# Designing a minibinder against an anti-sigma factor antagonist

The target is an anti-sigma factor antagonist from Pseudonocardia thermophila.

Target sequence: MRPSADEGNGLDGPVTGLDVRVVERPPDAVLIEVSGELDLLTVPEFAACVDRVVARRRRVVLDLDKVGFCGAAGVRELVRASAAAREAGAGLLVAGASPVVHRVVDLCGAAAALTWAE

Starting binder sequence: SRLTEEEVRDLFIDIYVEYDFGGHKGSPRAARRIARRIRLRALALGMDEEDAEELAEEVREAVELGRTSRERGRERLREIEREYRERAARQ

Every structure and binding outcome here is a computer prediction, and none has been measured in the lab.

## Round 1: L45V

L45, on the binder's second helix, rests against the target's L40. Changing it to valine puts the design far behind in the prediction. V45 only grazes L40, so the shorter side chain probably lacks the reach for a useful hydrophobic contact. The starting design remains the baseline.

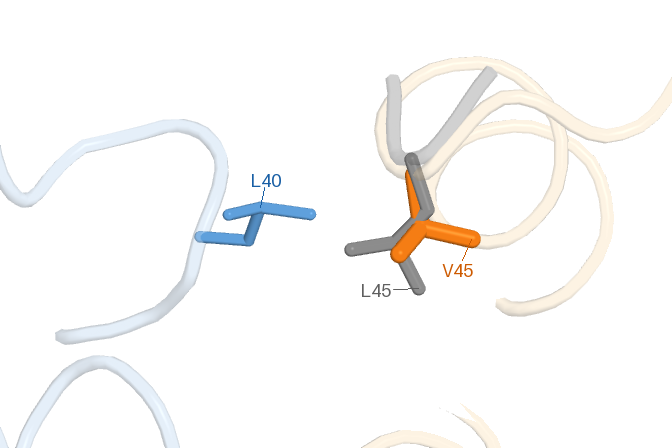
L45V beside the target's L40, with the old side chain in gray, the new one in orange and target residues in blue. In every panel, a dashed line is a polar contact in that particular model; some don't hold up in repeat predictions, and the text doesn't count them.

## Round 2: E6Q

On the first helix, the binder's E6 forms a salt bridge with the target's R76. Glutamine keeps the shape but removes the charge, and the predicted effect is negative. Q6 still lies against R76 without the salt bridge, suggesting that the charge is what counts. E6 stays.

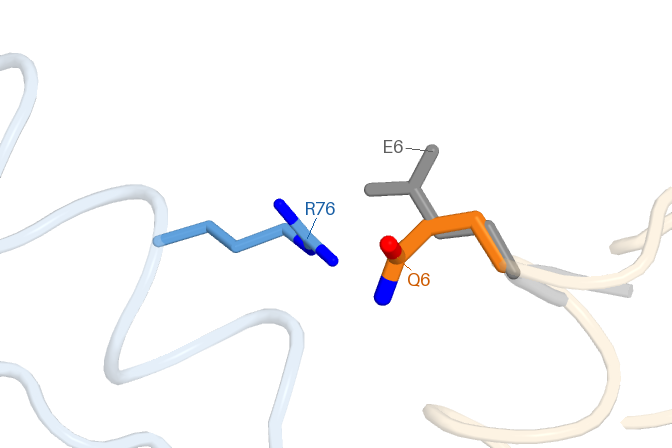
E6Q next to the target's R76.

## Round 3: R37Y

This mutation puts tyrosine in place of the binder's R37, a second-helix residue that pairs with the target's E37. The variant is predicted to bind far worse, and the model cannot place it on the target with confidence. Trading a flexible positive side chain for a neutral ring likely costs an important charge pair, so R37 is kept.

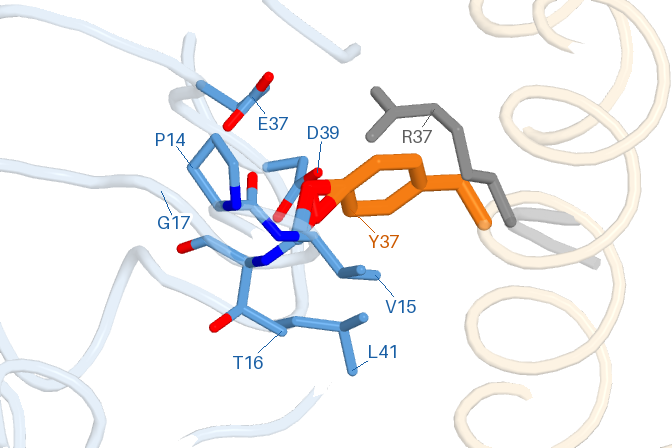
R37Y with target residues including V15, E37 and D39.

## Round 4: Y19F

The binder's Y19 sits on the first helix and makes no consistent contact with the target. Phenylalanine removes just its hydroxyl, and the design comes out far behind in the prediction. F19 has no lasting target contact either, so the contacts don't explain the drop. The hydroxyl may support the binder's own fold, and it stays.

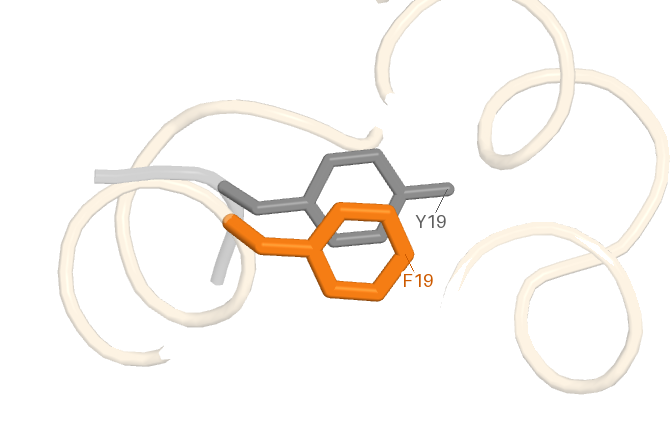
Y19F, with no target residue near enough to draw.

## Round 5: E6P

Proline now replaces the binder's E6, the partner of the target's R76. The prediction is for worse binding, and the baseline holds. P6 has no regular contact with the target. Proline can disturb a helix, but the simplest explanation covering both it and glutamine is the missing negative charge.

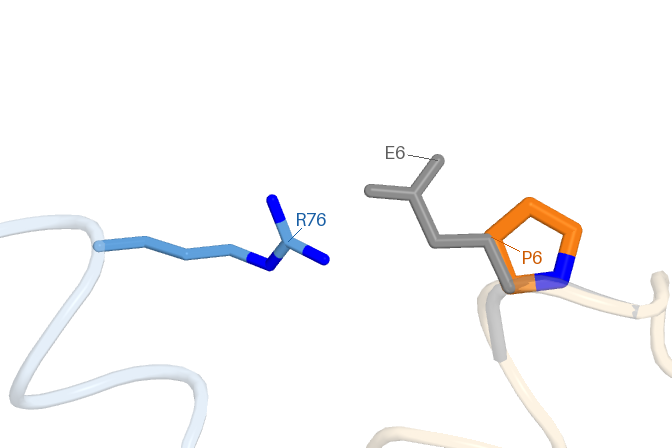
E6P and the target's R76.

## Round 6: D20E

D20, on the binder's first helix, only brushes the target's R103. Lengthened to glutamate, it brings the design out ahead in the prediction. E20 lies against R103 and forms a salt bridge with it, presumably because the extra methylene carries the same charge into range. D20E joins the baseline.

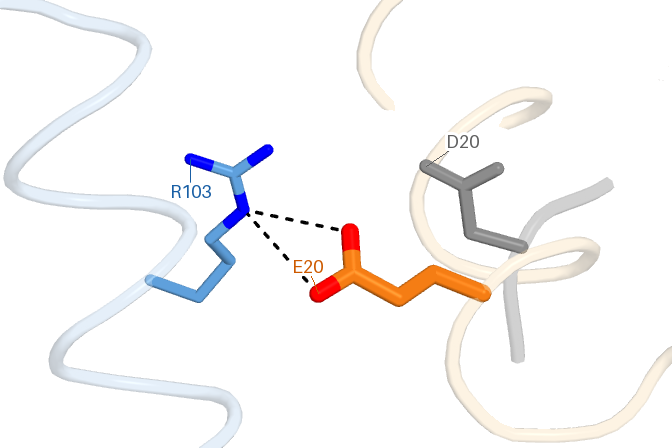
D20E beside the target's R103.

## Round 7: D14Y

In the middle of the first helix, the binder's D14 nestles against the target's F69 and G71 and hydrogen-bonds to the backbone of A72. With tyrosine here, the predicted effect is strongly negative, and no reliable binding arrangement emerges. A large ring is probably a poor fit where a short acid meets the target's backbone. D14 stays.

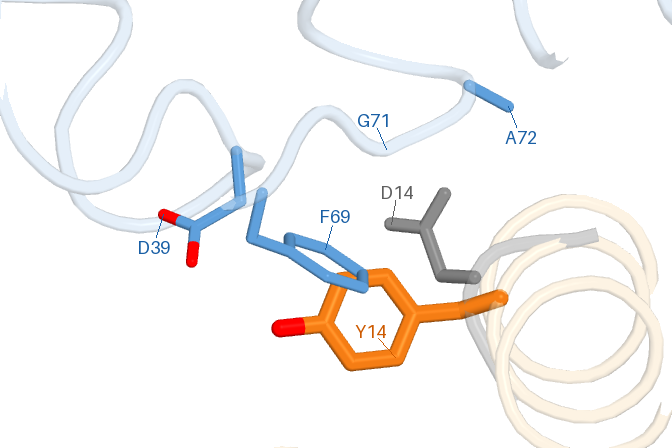
D14Y with the target's D39, F69, G71 and A72.

## Round 8: R41Y

The binder's R41, on the second helix, touches the target's D39, L41 and F69, forming a salt bridge with D39. Substituting tyrosine leaves the design far behind in the prediction, with its placement on the target uncertain. This baseline seems to depend on arginine's charge or flexible reach, and R41 is retained.

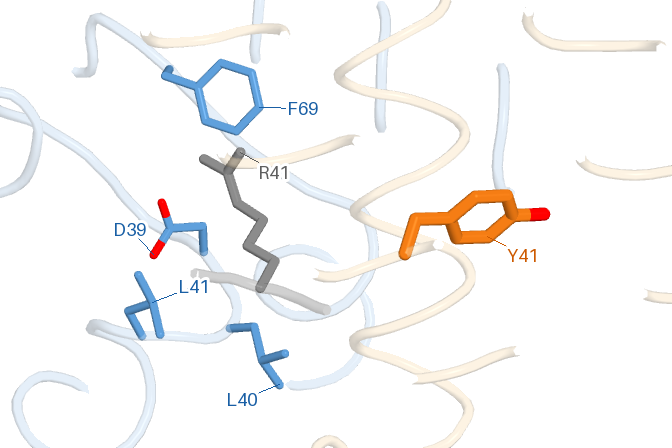
R41Y laid onto the earlier design's pose, with the target's D39, L40, L41 and F69.

## Round 9: L45F

Phenylalanine takes the place of the binder's L45, next to the target's L40. The design is predicted to bind much worse. F45 still touches L40, so lost contact isn't the explanation. Taken with the valine result, this suggests that the site favors leucine's particular size and shape. The baseline is unchanged.

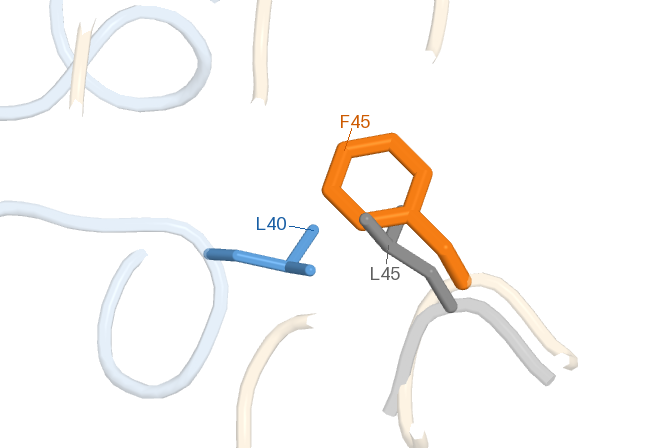
L45F against the target's L40.

## Round 10: D10N

D10, on the binder's first helix, touches the target's A72 and makes another salt bridge to R76. Its neutral counterpart, asparagine, comes out behind in the prediction. N10 keeps the A72 contact but loses the bridge, again pointing to the value of negative charge near R76. The mutation is dropped.

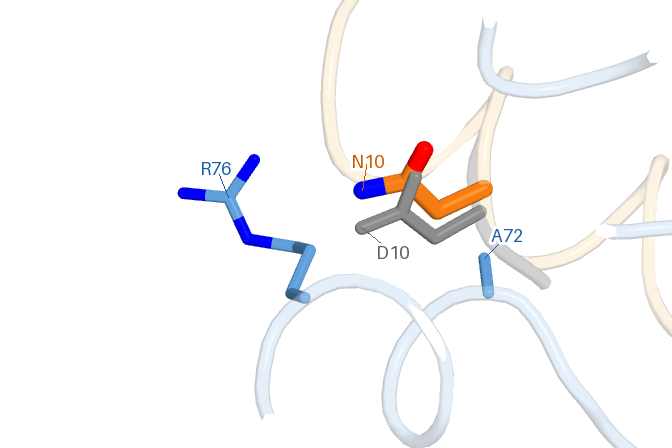
D10N with the target's A72 and R76.

## Round 11: E18N

The binder's E18 leans on the target's F69 from the first helix. Swapping it for asparagine has a negative predicted effect, so E18 remains. N18 still touches F69, while the binder's R41 leaves that ring and gains a salt bridge to the target's E37. A short polar side chain may simply cover an aromatic surface less well.

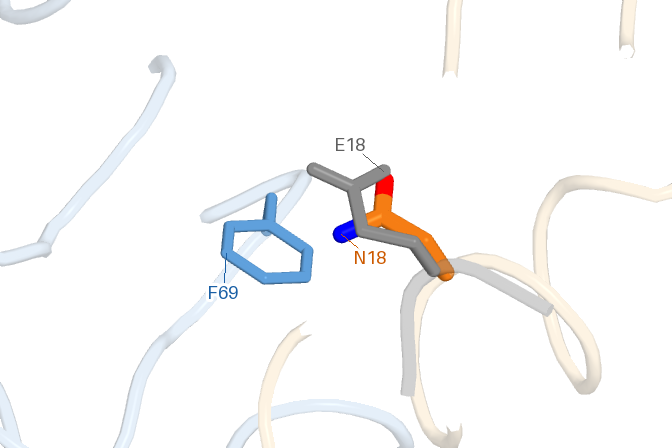
E18N beside the target's F69.

## Round 12: D14E

This round adds a methylene to the binder's D14, which touches the target's F69 and G71 and bonds to the A72 backbone. Predicted binding is far worse, and the model finds no convincing way to seat the binder. Since the charge is preserved, and tyrosine also fares badly, the likely problem is space. The baseline keeps aspartate.

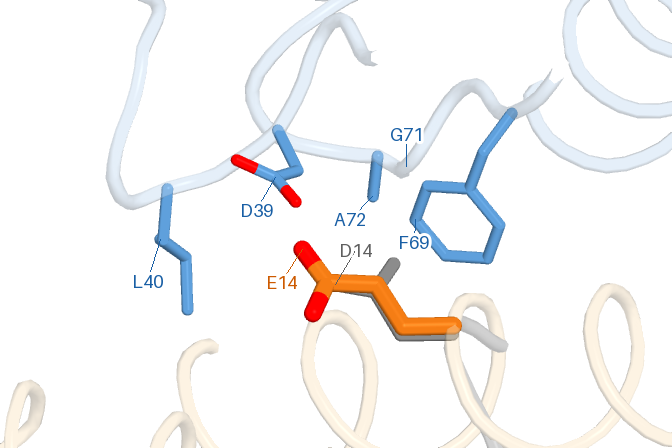
D14E with target residues including F69, G71 and A72.

## Round 13: E20V

The binder's E20, which lies along the target's R103 in a salt bridge, becomes valine. This variant falls far behind in the prediction and is set aside. V20 makes only glancing contact with R103. Aspartate has the charge without the reach and valine has neither, which suggests that this position benefits from both.

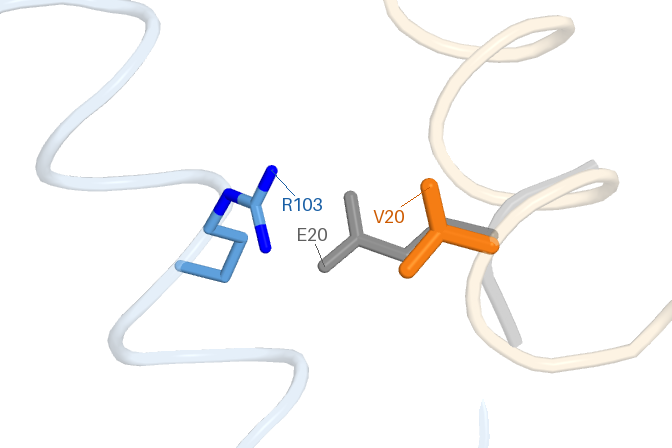
E20V next to the target's R103.

## Round 14: D10W

Tryptophan replaces the binder's D10, which contacts the target's A72 and R76. The predicted effect is large and negative, with no trustworthy placement of the binder. Like asparagine, tryptophan cannot form the salt bridge, and its bulk may account for the steeper fall. D10 stays.

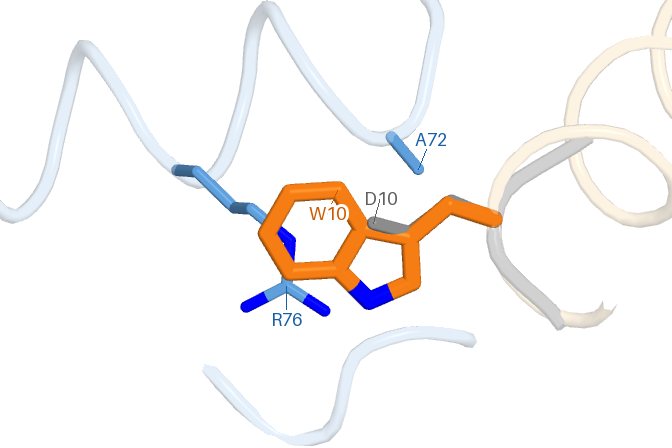
D10W laid onto the earlier design's pose, with the target's A72 and R76.

## Round 15: E18M

The binder's E18, against the target's F69, now changes to methionine. The design is predicted to bind better and becomes the baseline. M18 keeps the F69 contact, and the binder settles into a different position. Its R41 again leaves F69, gaining a salt bridge to the target's E37 and a contact with L40.

R41 makes a similar move with asparagine at 18, so that move alone is unlikely to explain the gain. More plausibly, methionine's long, nonpolar side chain suits the aromatic ring better than either polar residue.

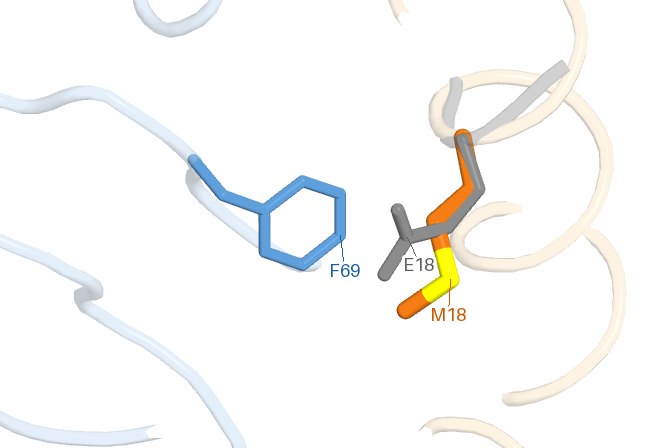
E18M beside the target's F69.

## Round 16: R39P

The binder's R39 is on the second helix and has no persistent target contact. With proline there, the prediction is about level with the baseline. P39 also makes no consistent contact, though the binder shifts on the target. Proline usually strains a helix, so this tolerance deserves caution. The mutation is not carried forward.

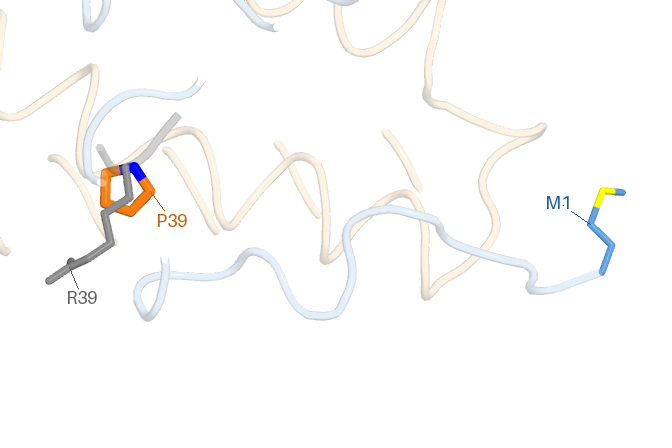
R39P with the target's M1.

## Round 17: H24R

H24 lies in a binder loop, without regular contact with the target. Changing it to arginine leaves predicted binding essentially unchanged. The binder's position alters, but R24 finds no lasting partner, which probably explains why the added charge matters little. H24 stays.

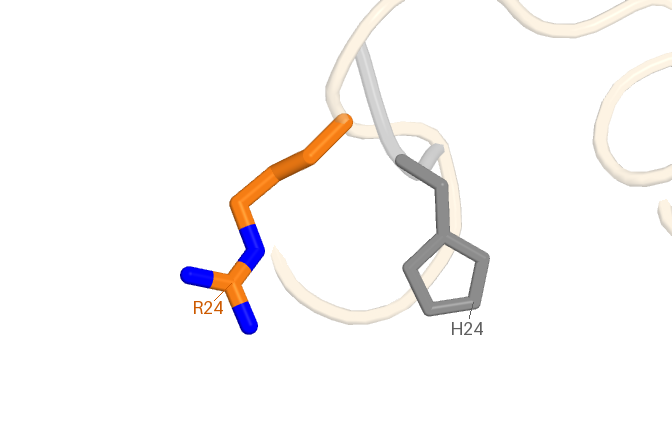
H24R, with the old binder laid onto the new pose and no target residue near enough to draw.

## Round 18: R41Y

Tyrosine returns at position 41, where the binder's arginine now forms salt bridges with the target's E37 and D39 and touches L40 and L41. The predicted effect is roughly neutral, and R41 remains in the baseline. Y41 hydrogen-bonds to D39 and rests against D39, L40 and L41, perhaps offsetting the lost bridges.

The only difference from round 8, where this mutation is very costly in the prediction, is E18M. That change may make room for the ring or leave the interface less reliant on arginine. A mutation's effect can depend on the rest of the sequence.

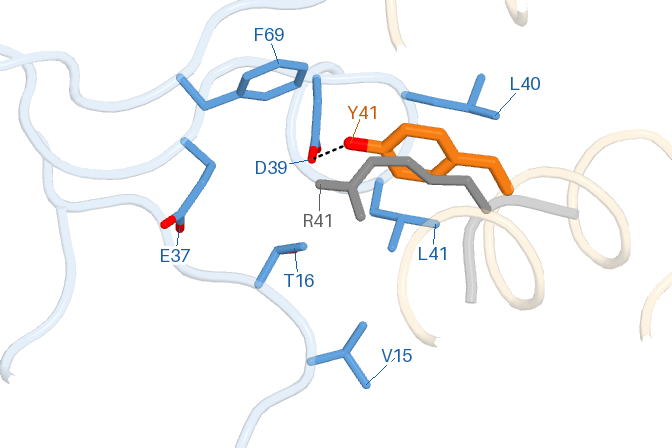
R41Y with target residues including E37, D39, L40 and L41.

## Round 19: L77I

L77, on the binder's fourth helix, has no sustained contact with the target. Isoleucine comes out about even in the prediction, and L77 is kept. I77 makes no steady contact either, as might be expected of a conservative swap outside the interface.

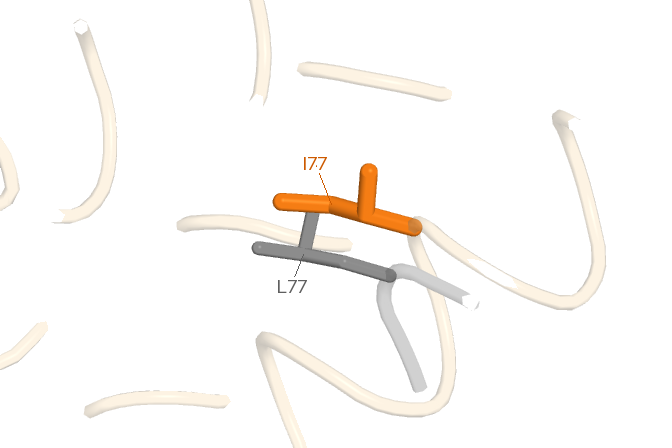
L77I, with no target residue close enough to show.

## The final design

The best design is the round 15 baseline, carrying D20E and E18M. It is predicted to bind far better than the starting design, and its interface is modelled with confidence.

Final binder sequence: SRLTEEEVRDLFIDIYVMYEFGGHKGSPRAARRIARRIRLRALALGMDEEDAEELAEEVREAVELGRTSRERGRERLREIEREYRERAARQ

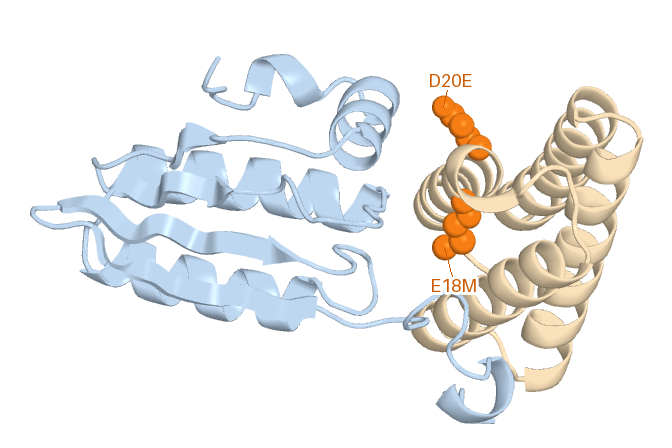
The final complex, with the target in pale blue, the binder in pale orange and the side chains changed by E18M and D20E as orange spheres.

## What this target wants

On the binder's first helix, the predictions favor acids facing the target's arginines: E6 and D10 for R76, and the longer glutamate at 20 for R103. They favor the short D14 against the target's A72 backbone and nonpolar M18 against F69. The binder's I13, V17 and F21, never mutated here, add hydrophobic contacts with the target's A72 and L107, F69 and V104, and P99, V100 and R103, respectively.

On the second helix, they favor the binder's R37 and R41 opposite the target's acidic E37 and D39, with tyrosine tolerated at 41 once M18 is present. Leucine is preferred at 45, where it joins the binder's A44 against the target's L40. The binder's R33, also untested, hydrogen-bonds to the backbone of the target's D12 and P14.

The predictions argue against neutralizing the binder's acids at 6, 10 and 20, adding bulk at 10 or 14, placing tyrosine at 37, or swapping L45 for valine or phenylalanine. They also favor keeping the binder's Y19, which shows that a residue can matter without any steady hold on the target.